The target is a PadR family transcriptional regulator from Actinomycetes.

Target sequence: MDATQLLKGVLDAAVLAVVQREDGYGYDVVRRLRDAGLAEVGDASVYGTLRRLYAAGALSTYVVPSEGGPHRKYYSITPAGHELLGEQRAGWEQFSQTLTRLIAPSASAEAGPGSVTTPAPAPGSTPAPPPDPMSASAARTPEGADA

Starting binder: GNAKIEALAKAAFDEAMANKGATTEEEIKGQFWYAVMNYIDDYDLDVDEDEEFKELEDYFKEYYRRYKQ

Backbone model:
């Protein structure tokens, strides 16, 4: 497993995921990446990634003129971008699963016998109740969120 | 060091500063990169998106720092 290629793929996937959720211009993408927890990501790295993904056909662009304000080049994900995102996500999942197994504490049974002094969950306190079938309008938001 | 990249950065910065609607650092930076991308496309420039984009960012920071003084 090539860690250098995986690290590049992580940023590719992050940028594609941001743009897939909503088209964005360059510094908007930078901001959304930082807000998502990549607080130290550099501007040049994000703009370089945007350019590279555009040149590879994974992103397309359009310009939104602004009366009295800055012009902005928006990035939009393409079908090739969706495919690339899937590949990058799968690569990350494989890498992260392998790493997690390697670094996992061998005492993974730690929550077992010694913690039973907590009362057993009441019979009626099942895992989060199943979604209400009436509120589970097909194609609607997840049942855990308000409409 | 790279005269091509320095020239690109200066041209892009001058264009960003000419846009009176861009007043915050983030807006000016956005206009800088917009100009960079346009110059690359319009003149079919061969710019390395890894190392040379980092050089462009460094030039932006230096030019912006001088501007704010």
């Amino acid at each position: 497993m090539d860690a250098t290629q995986l690290l590049k793929g992580v940023l590719d996937a992050a940028v594609l995921a941001v743009v897939q959720r909503e088209d964005g211009y360059g510094y908007d993408v930078v901001r959304r990446l930082r807000d998502a927890g990549l607080a130290e990501v550099g501007d040049a790295s994000v703009y370089g990634t945007l350019r590279r993904l555009y040149a590879a056909g994974a992103l397309s662009t359009y310009v939104v003129p602004s009366e009295g304000g800055p012009h902005r080049k928006y990035y939009s994900i393409t079908p090739a971008g969706h495919e690339l995102l899937g590949e990058q996500r799968a690569g990350w999942e494989q890498f992260s699963q392998t790493l997690t197994r390697l670094i996992a504490p061998s005492a993974s049974a730690e929550a077992g016998p010694g913690s039973v002094t907590t009362p057993a969950p009441a019979p009626g306190s099942t895992p989060a109740p199943p979604p209400d079938p009436m509120s589970a309008s097909a194609a609607r938001t997840p049942e855990g969120a308000d409409a | 060091g790279n005269a091509k990249i320095e020239a690109l950065a200066k041209a892009a910065f001058d264009e960003a500063m000419a846009n009176k609607g861009a007043t915050t650092e983030e807006e000016i930076k956005g206009q800088f990169w917009y100009a960079v991308m346009n110059y690359i496309d319009d003149y079919d420039l061969d710019v390395d998106e890894d190392e040379e984009f980092k050089e462009l960012e460094d030039y932006f920071k230096e030019y912006y720092r001088r501007y704010k003084q």

All structures and outcomes here come from computational prediction, not from measurement.

## Variant 1

Q: Would mutating the binder's glutamate 49 to valine and phenylalanine 53 to alanine likely compromise its hold on the target?

A: Yes, the predicted hold is far weaker. Glu49 lay against target Gly48 and Arg51, and Phe53 covered both along with Tyr47. The variant cannot be placed reliably. Losing the ring probably uncovers this target helix, though either mutation could contribute.

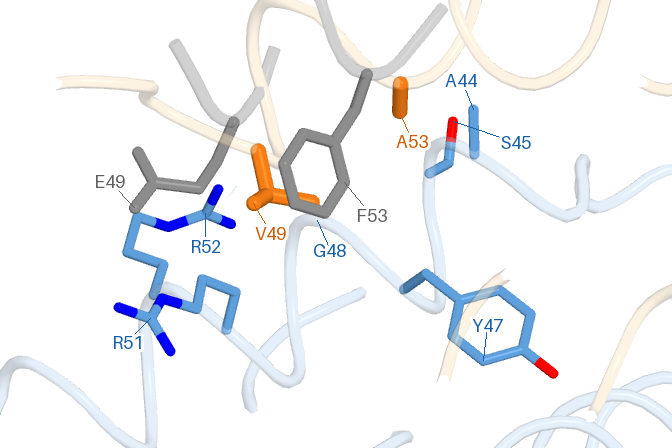
Glutamate 49 to valine and phenylalanine 53 to alanine, overlaid on the earlier pose, with old side chains gray, new ones orange and target residues, including Tyr47 and Arg51, blue. Here and below, any dashes link polar atoms that lie close in one sampled model; a bond that most other predictions lack is treated as absent in the text.

## Variant 2

Q: How does a variant taking asparagine 19 to aspartate and isoleucine 40 to asparagine compare with the running best?

A: It falls short in predicted affinity. Both positions only graze the target before and after, 19 near Pro70 and 40 near Arg51. Binder Asp48 gains a salt bridge to Arg51, but Glu49 loses its packing and Glu57 its hydrogen bond to target Ala44, so the cost may be indirect.

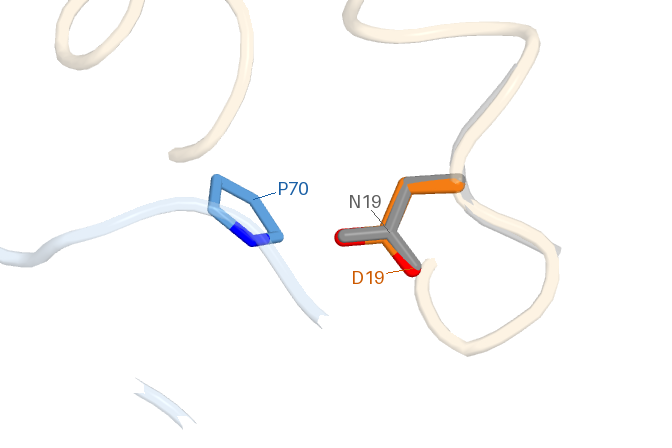
Asparagine 19 to aspartate near target Pro70, with the old binder overlaid on the new pose.

## Variant 3

Q: How does mutating alanine 22 to aspartate and tryptophan 33 to histidine change affinity?

A: It is predicted to lower it sharply. Loop residue Ala22 only brushed target Pro70, whereas Trp33, in helix 2, rested on Ala44 and Tyr47. No dependable complex emerges. Histidine may be too small and polar for that patch, though its effect is not isolated.

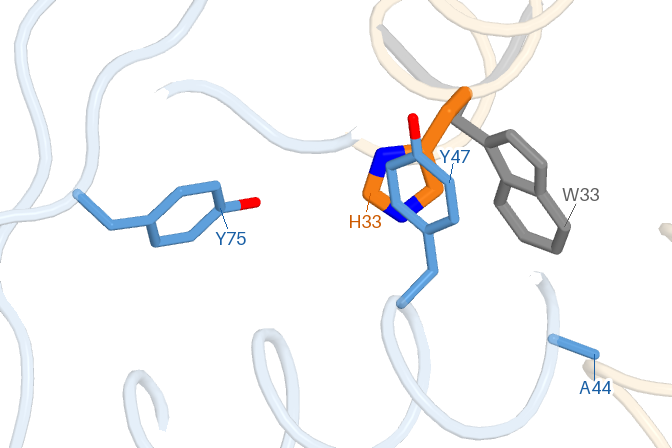
Tryptophan 33 to histidine, overlaid on the earlier pose beside target Ala44, Tyr47 and Tyr75.

## Variant 4

Q: Would lysine 4 to leucine with tyrosine 34 to asparagine likely weaken the hold?

A: Unlikely; the modelled hold tightens, and both mutations carry forward. Position 4, in helix 1, has no lasting target contact either way. In helix 2, Tyr34 leaned on target His71 and Lys73, while Asn34 hydrogen bonds to the backbone of both and meets Tyr25. A short amide plausibly suits this exposed backbone, making it the likelier contributor.

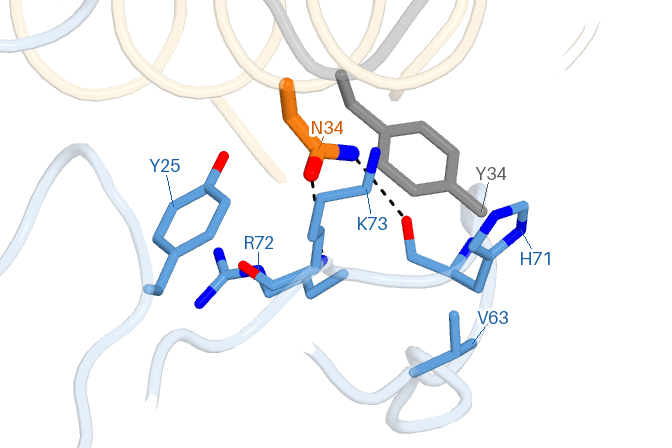
Tyrosine 34 to asparagine among target Tyr25, His71 and Lys73.

## Variant 5

Q: How does the asparagine 38 to aspartate variant compare with the running best?

A: It matches closely in predicted affinity and is not kept. In helix 2, Asn38 hydrogen bonded to target His71 and Lys73. Asp38 instead forms a salt bridge with Lys73, apparently an even trade.

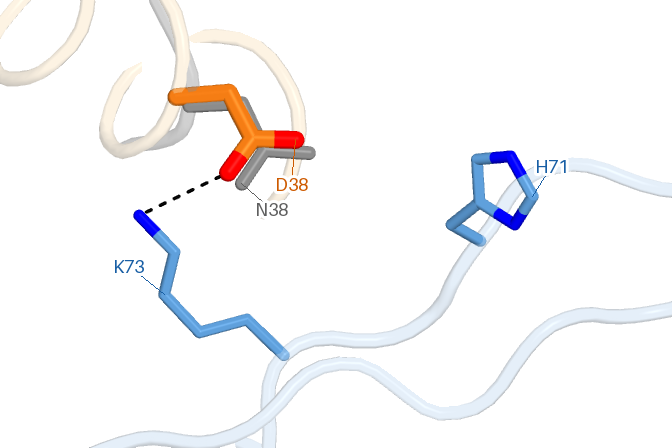
Asparagine 38 to aspartate beside target His71 and Lys73.

## Variant 6

Q: What do asparagine 19 to histidine and phenylalanine 53 to leucine do to affinity?

A: Computed affinity stays about the same, and neither is kept. Either residue at 19 rests on target Pro70. In helix 3, Phe53 spanned target Ala44, Tyr47, Gly48 and Arg51, while Leu53 reaches only Ala44. A smaller hydrophobic group may suffice, perhaps helped by new contacts from binder Trp33 to target Tyr27 and Asp43.

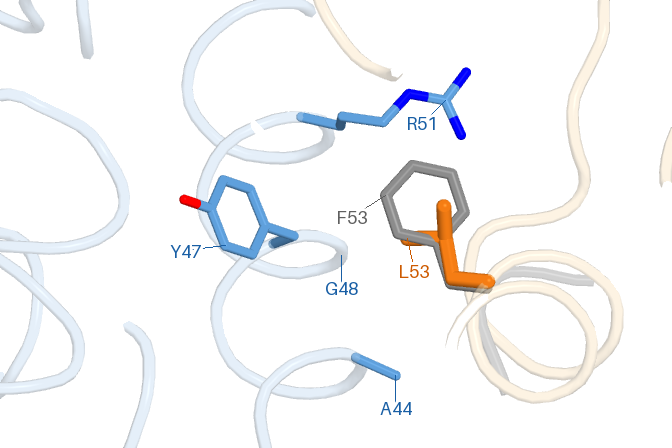
Phenylalanine 53 to leucine facing target Ala44, Tyr47, Gly48 and Arg51.

## Variant 7

Q: Would asparagine 38 to glutamine likely loosen the binder's hold?

A: Unlikely; the predicted hold is about the same, and Asn38 stays. The longer amide gives up hydrogen bonds to target His71 and Lys73 and only skims Lys73, suggesting that those bonds add little.

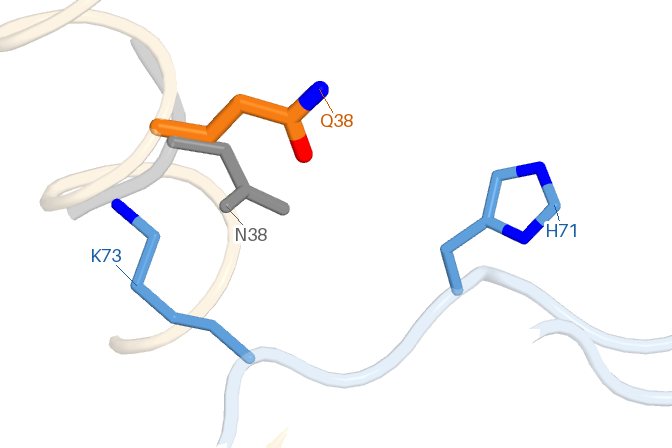
Asparagine 38 to glutamine near target His71 and Lys73.

## Variant 8

Q: How does glutamate 26 to alanine with tryptophan 33 to glutamate fare against the running best?

A: It falls far short in modelled affinity. Glu26 touched target Tyr27 and paired with Arg31, while Trp33 covered Asp43, Ala44 and Tyr47. The variant finds no convincing placement. Replacing a broad ring with an acid beside target Asp43 looks unfavorable, but the lost salt bridge may also matter.

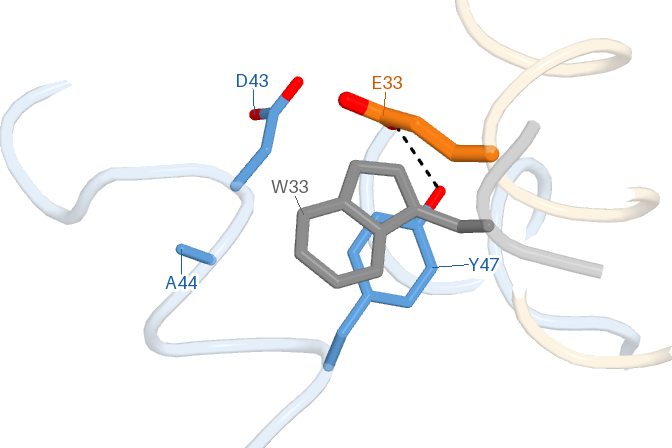
Tryptophan 33 to glutamate by target Asp43, Ala44 and Tyr47.

## Variant 9

Q: How does mutating lysine 29 to arginine and aspartate 48 to threonine change affinity?

A: It is expected to raise it, and both mutations join the running best. In helix 2, Lys29 hardly reached target Asp43, whereas Arg29 forms a salt bridge with it, despite lying near the target's positive Arg34. Loop residue 48 goes from no stable contact to brushing target Arg51. The new bridge is the likelier cause, though neither mutation is tested alone.

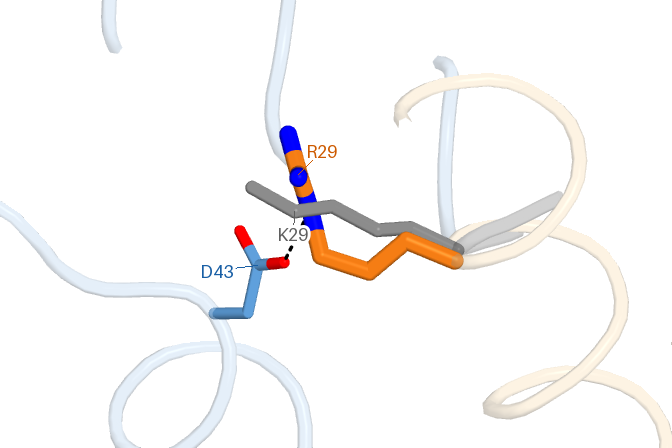
Lysine 29 to arginine beside target Asp43.

## Variant 10

Q: Would glutamate 26 to aspartate with asparagine 34 to glutamate likely compromise the hold?

A: Yes, it is predicted to weaken. Glu26 hydrogen bonded to target Tyr27, which the shorter Asp26 scarcely reaches. Glu34 keeps the contacts with target Tyr25 and the Lys73 backbone but trades the His71 backbone bond for one to Tyr47. Lost reach at 26 or extra length and charge at 34 could be responsible.

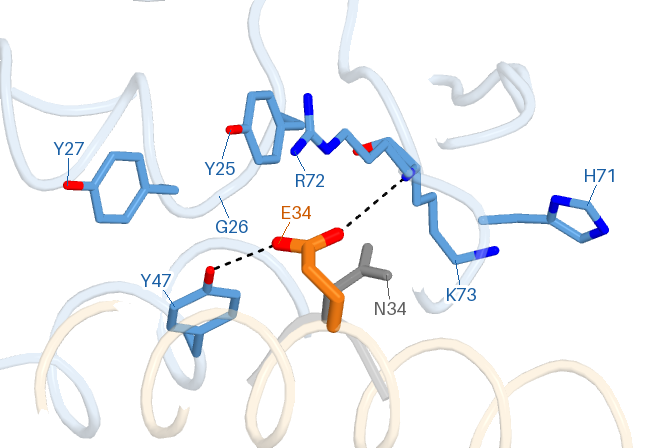
Asparagine 34 to glutamate among target Tyr25, Tyr47, His71 and Lys73.

## Variant 11

Q: Where does lysine 54 to valine with glutamate 57 to lysine stand against the running best?

A: Far below it in predicted affinity. In helix 3, position 54 stays at the fringe of target Ala44. Lys57 still touches Ala44 but loses the backbone hydrogen bond Glu57 made, probably because lysine cannot accept one. These modest contact changes do not fully explain so large a drop.

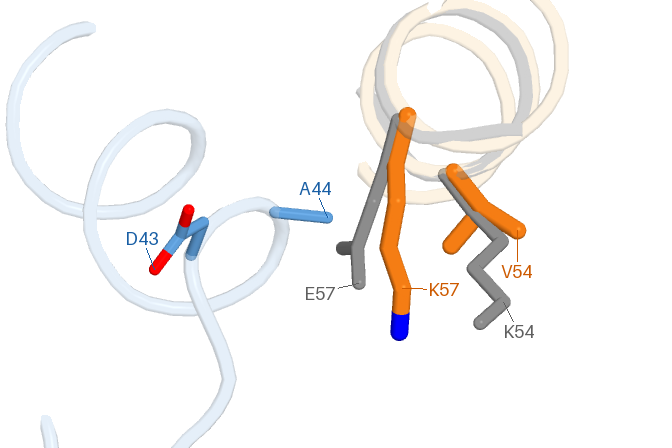
Glutamate 57 to lysine and lysine 54 to valine near target Asp43 and Ala44.

## Variant 12

Q: How is affinity affected by aspartate 50 to tryptophan and phenylalanine 53 to arginine?

A: Computed affinity drops steeply. Asp50 formed a salt bridge with target Arg52, and Phe53 covered the helix from Ala44 to Arg51. The new arrangement is too uncertain to assign contacts. Removing an acid and adding a positive charge probably both sit badly beside the target's arginines.

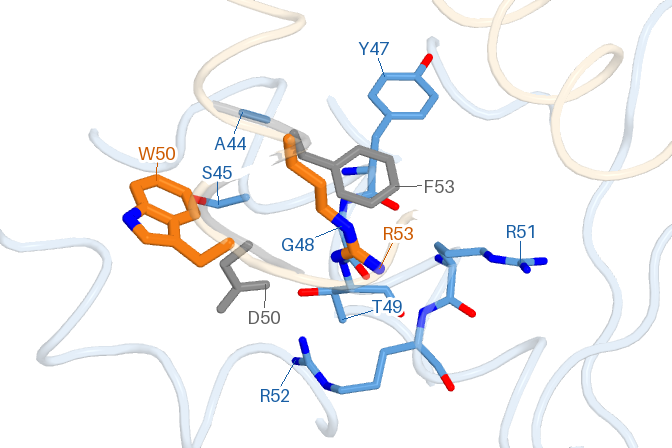
Phenylalanine 53 to arginine and aspartate 50 to tryptophan, overlaid on the earlier pose by target Tyr47, Arg51 and Arg52.

## Variant 13

Q: Would lysine 54 to glutamate likely weaken the binder's hold?

A: Unlikely; the predicted hold tightens, and Glu54 carries forward. Lys54 only skimmed target Ala44, while Glu54 settles against it. Elsewhere, binder Glu26 regains its salt bridge to target Arg31, although Glu57 loses its bond to Ala44. An acid may suit this spot because Ala44 lies near the start of a helix, where the backbone carries partial positive charge.

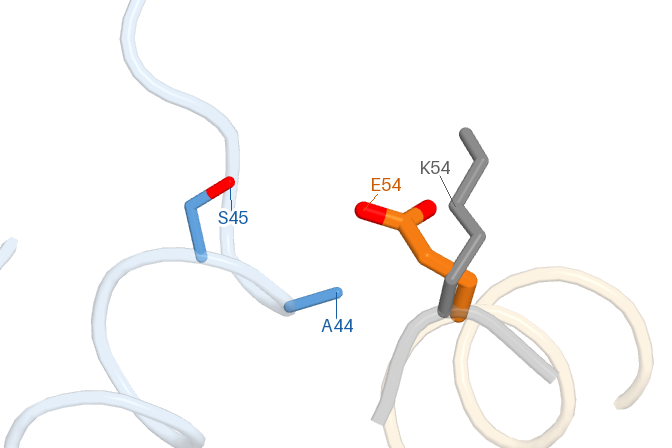
Lysine 54 to glutamate beside target Ala44 and Ser45.

## Variant 14

Q: How does asparagine 19 to aspartate with asparagine 34 to tyrosine compare with the running best?

A: It trails far behind in modelled affinity. Asp19 sits more closely against target Pro70. Tyr34 lies along target His71, Arg72 and Lys73, keeping the His71 backbone bond but losing the one to Lys73 and the contact with Tyr25. This again suggests asparagine fits better at 34, though Asp19 may share the blame.

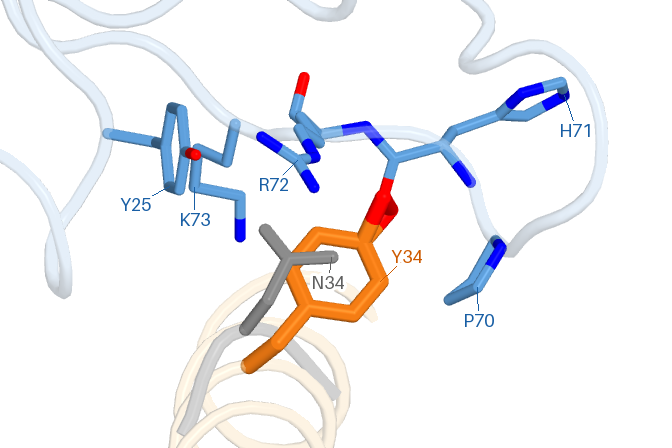
Asparagine 34 to tyrosine among target Tyr25, His71, Arg72 and Lys73.

## Variant 15

Q: How does glycine 30 to threonine change affinity?

A: It is predicted to lower it. The backbone of Gly30, in helix 2, hydrogen bonded to target Tyr25. Thr30 instead presses on Tyr27, while binder Arg29, Asn34 and Met37 lose their packing against target Tyr27, Tyr25 and Lys73, respectively. A branched side chain probably keeps the helix from seating closely.

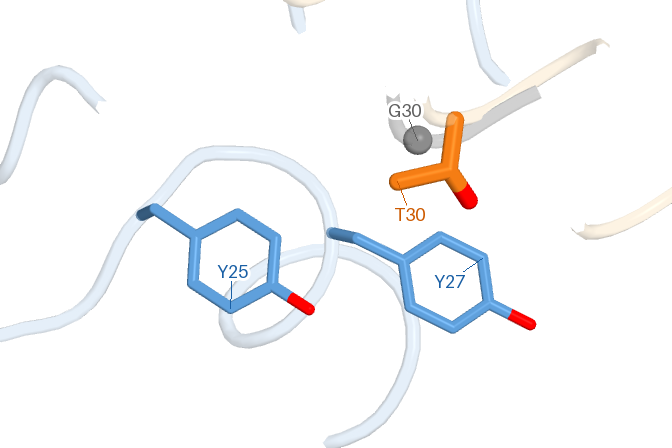
Glycine 30 to threonine by target Tyr25 and Tyr27.

## Variant 16

Q: Would aspartate 44 to glutamate with phenylalanine 53 to lysine likely compromise the hold?

A: Yes, severely, according to the prediction. The binder's loop residue Asp44 had no persistent contact, whereas Phe53 covered target Ala44, Tyr47, Gly48 and Arg51. No trustworthy bound structure results. Lys53 is the stronger suspect, since it would put positive charge on a largely nonpolar patch next to Arg51.

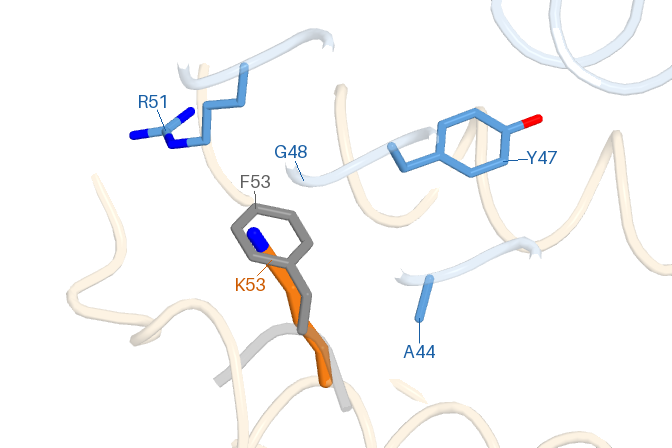
Phenylalanine 53 to lysine facing target Ala44, Tyr47, Gly48 and Arg51.

## Variant 17

Q: How does glutamate 26 to aspartate with isoleucine 40 to aspartate measure up to the running best?

A: It falls short in expected affinity. Asp26 loses the salt bridge to target Arg31 and most contact with Tyr27. Asp40 bridges to target Arg51, which Ile40 only grazed, but binder Arg29 and Trp33 lose their polar bonds to target Asp43. The new bridge apparently cannot offset these losses.

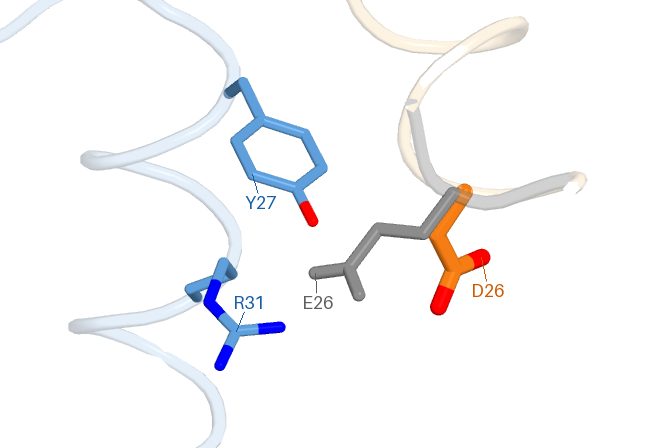
Glutamate 26 to aspartate near target Tyr27 and Arg31.

## Variant 18

Q: What does aspartate 50 to tyrosine do to affinity?

A: It lowers the computed affinity. Asp50, in helix 3, formed salt bridges with target Lys8 and Arg52. Tyr50 instead lies against Ala44 and Ser45 and hydrogen bonds to Ser45. Charge pairing seems worth more here than the ring's new contacts.

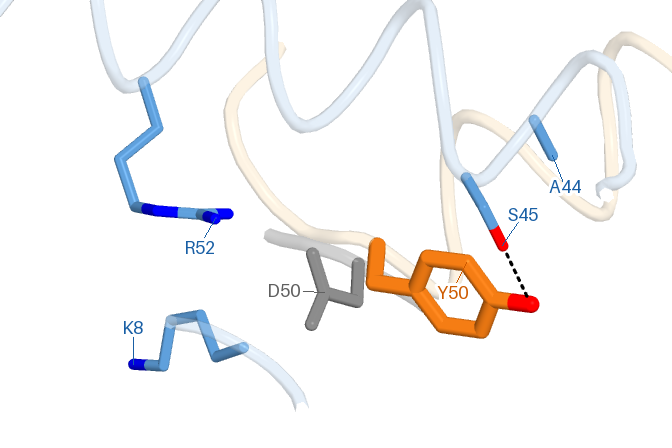
Aspartate 50 to tyrosine among target Lys8, Ala44, Ser45 and Arg52.

## Variant 19

Q: Would glutamate 54 to alanine with glutamate 57 to arginine likely loosen the hold?

A: Yes, the modelled hold is much weaker. Glu54 rested on target Ala44 and Glu57 sat near the like-charged Asp43. Both replacements only brush Ala44, and Arg57 forms no bridge to Asp43. Binder Glu26 and Gly30 also lose their bonds to target Arg31 and Tyr25. Acids near the start of this target helix may help more than the apparent repulsion hurts.

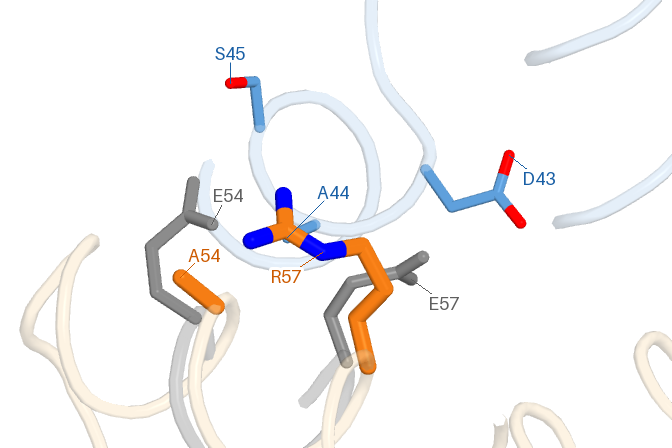
Glutamate 54 to alanine and glutamate 57 to arginine near target Asp43, Ala44 and Ser45.

## What the predictions favor

Variant 13 is the overall best, with far better predicted binding than the start. It carries lysine 4 to leucine, lysine 29 to arginine, tyrosine 34 to asparagine, aspartate 48 to threonine and lysine 54 to glutamate.

Final binder: GNALIEALAKAAFDEAMANKGATTEEEIRGQFWNAVMNYIDDYDLDVTEDEEFEELEDYFKEYYRRYKQ

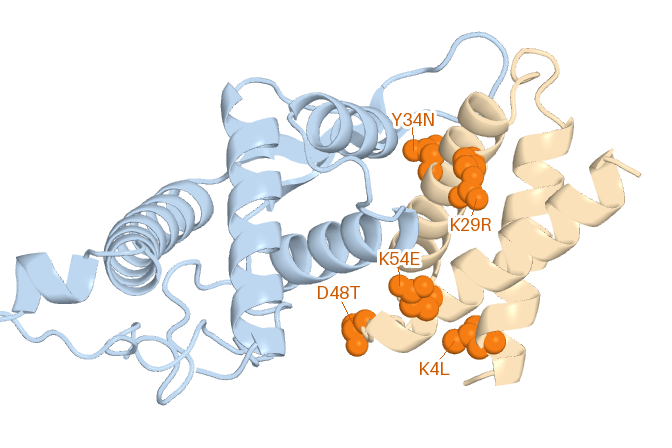
The final complex, with the target pale blue, the binder pale orange and side chains that differ from the start as orange spheres.

The predictions favor a hydrophobic center, with binder Trp33, Met37 and Phe53 covering the target helix around Ala44, Tyr47 and Arg51. Leucine appears tolerable at 53. Beside this center they favor compact residues: Gly30 against target Tyr25, and Asn34 bonding to the backbone of target His71 and Lys73. Binder position 38 accepts asparagine, aspartate or glutamine.

Around the rim they favor complementary charges: binder Glu26 for target Arg31, Arg29 for Asp43, and Asp50 for Lys8 and Arg52, plus glutamates at 54 and probably 57 near target Ala44. Binder Asp41 pairs with target Arg51 and Lys73 but, like Met37, is never varied.

Single mutations argue against threonine at 30 and tyrosine at 50. Paired mutations, with less certain attribution, suggest avoiding smaller polar residues at 33, alanine or positive charge at 53, a shorter side chain at 26, a larger one at 34, and positive charge at 57.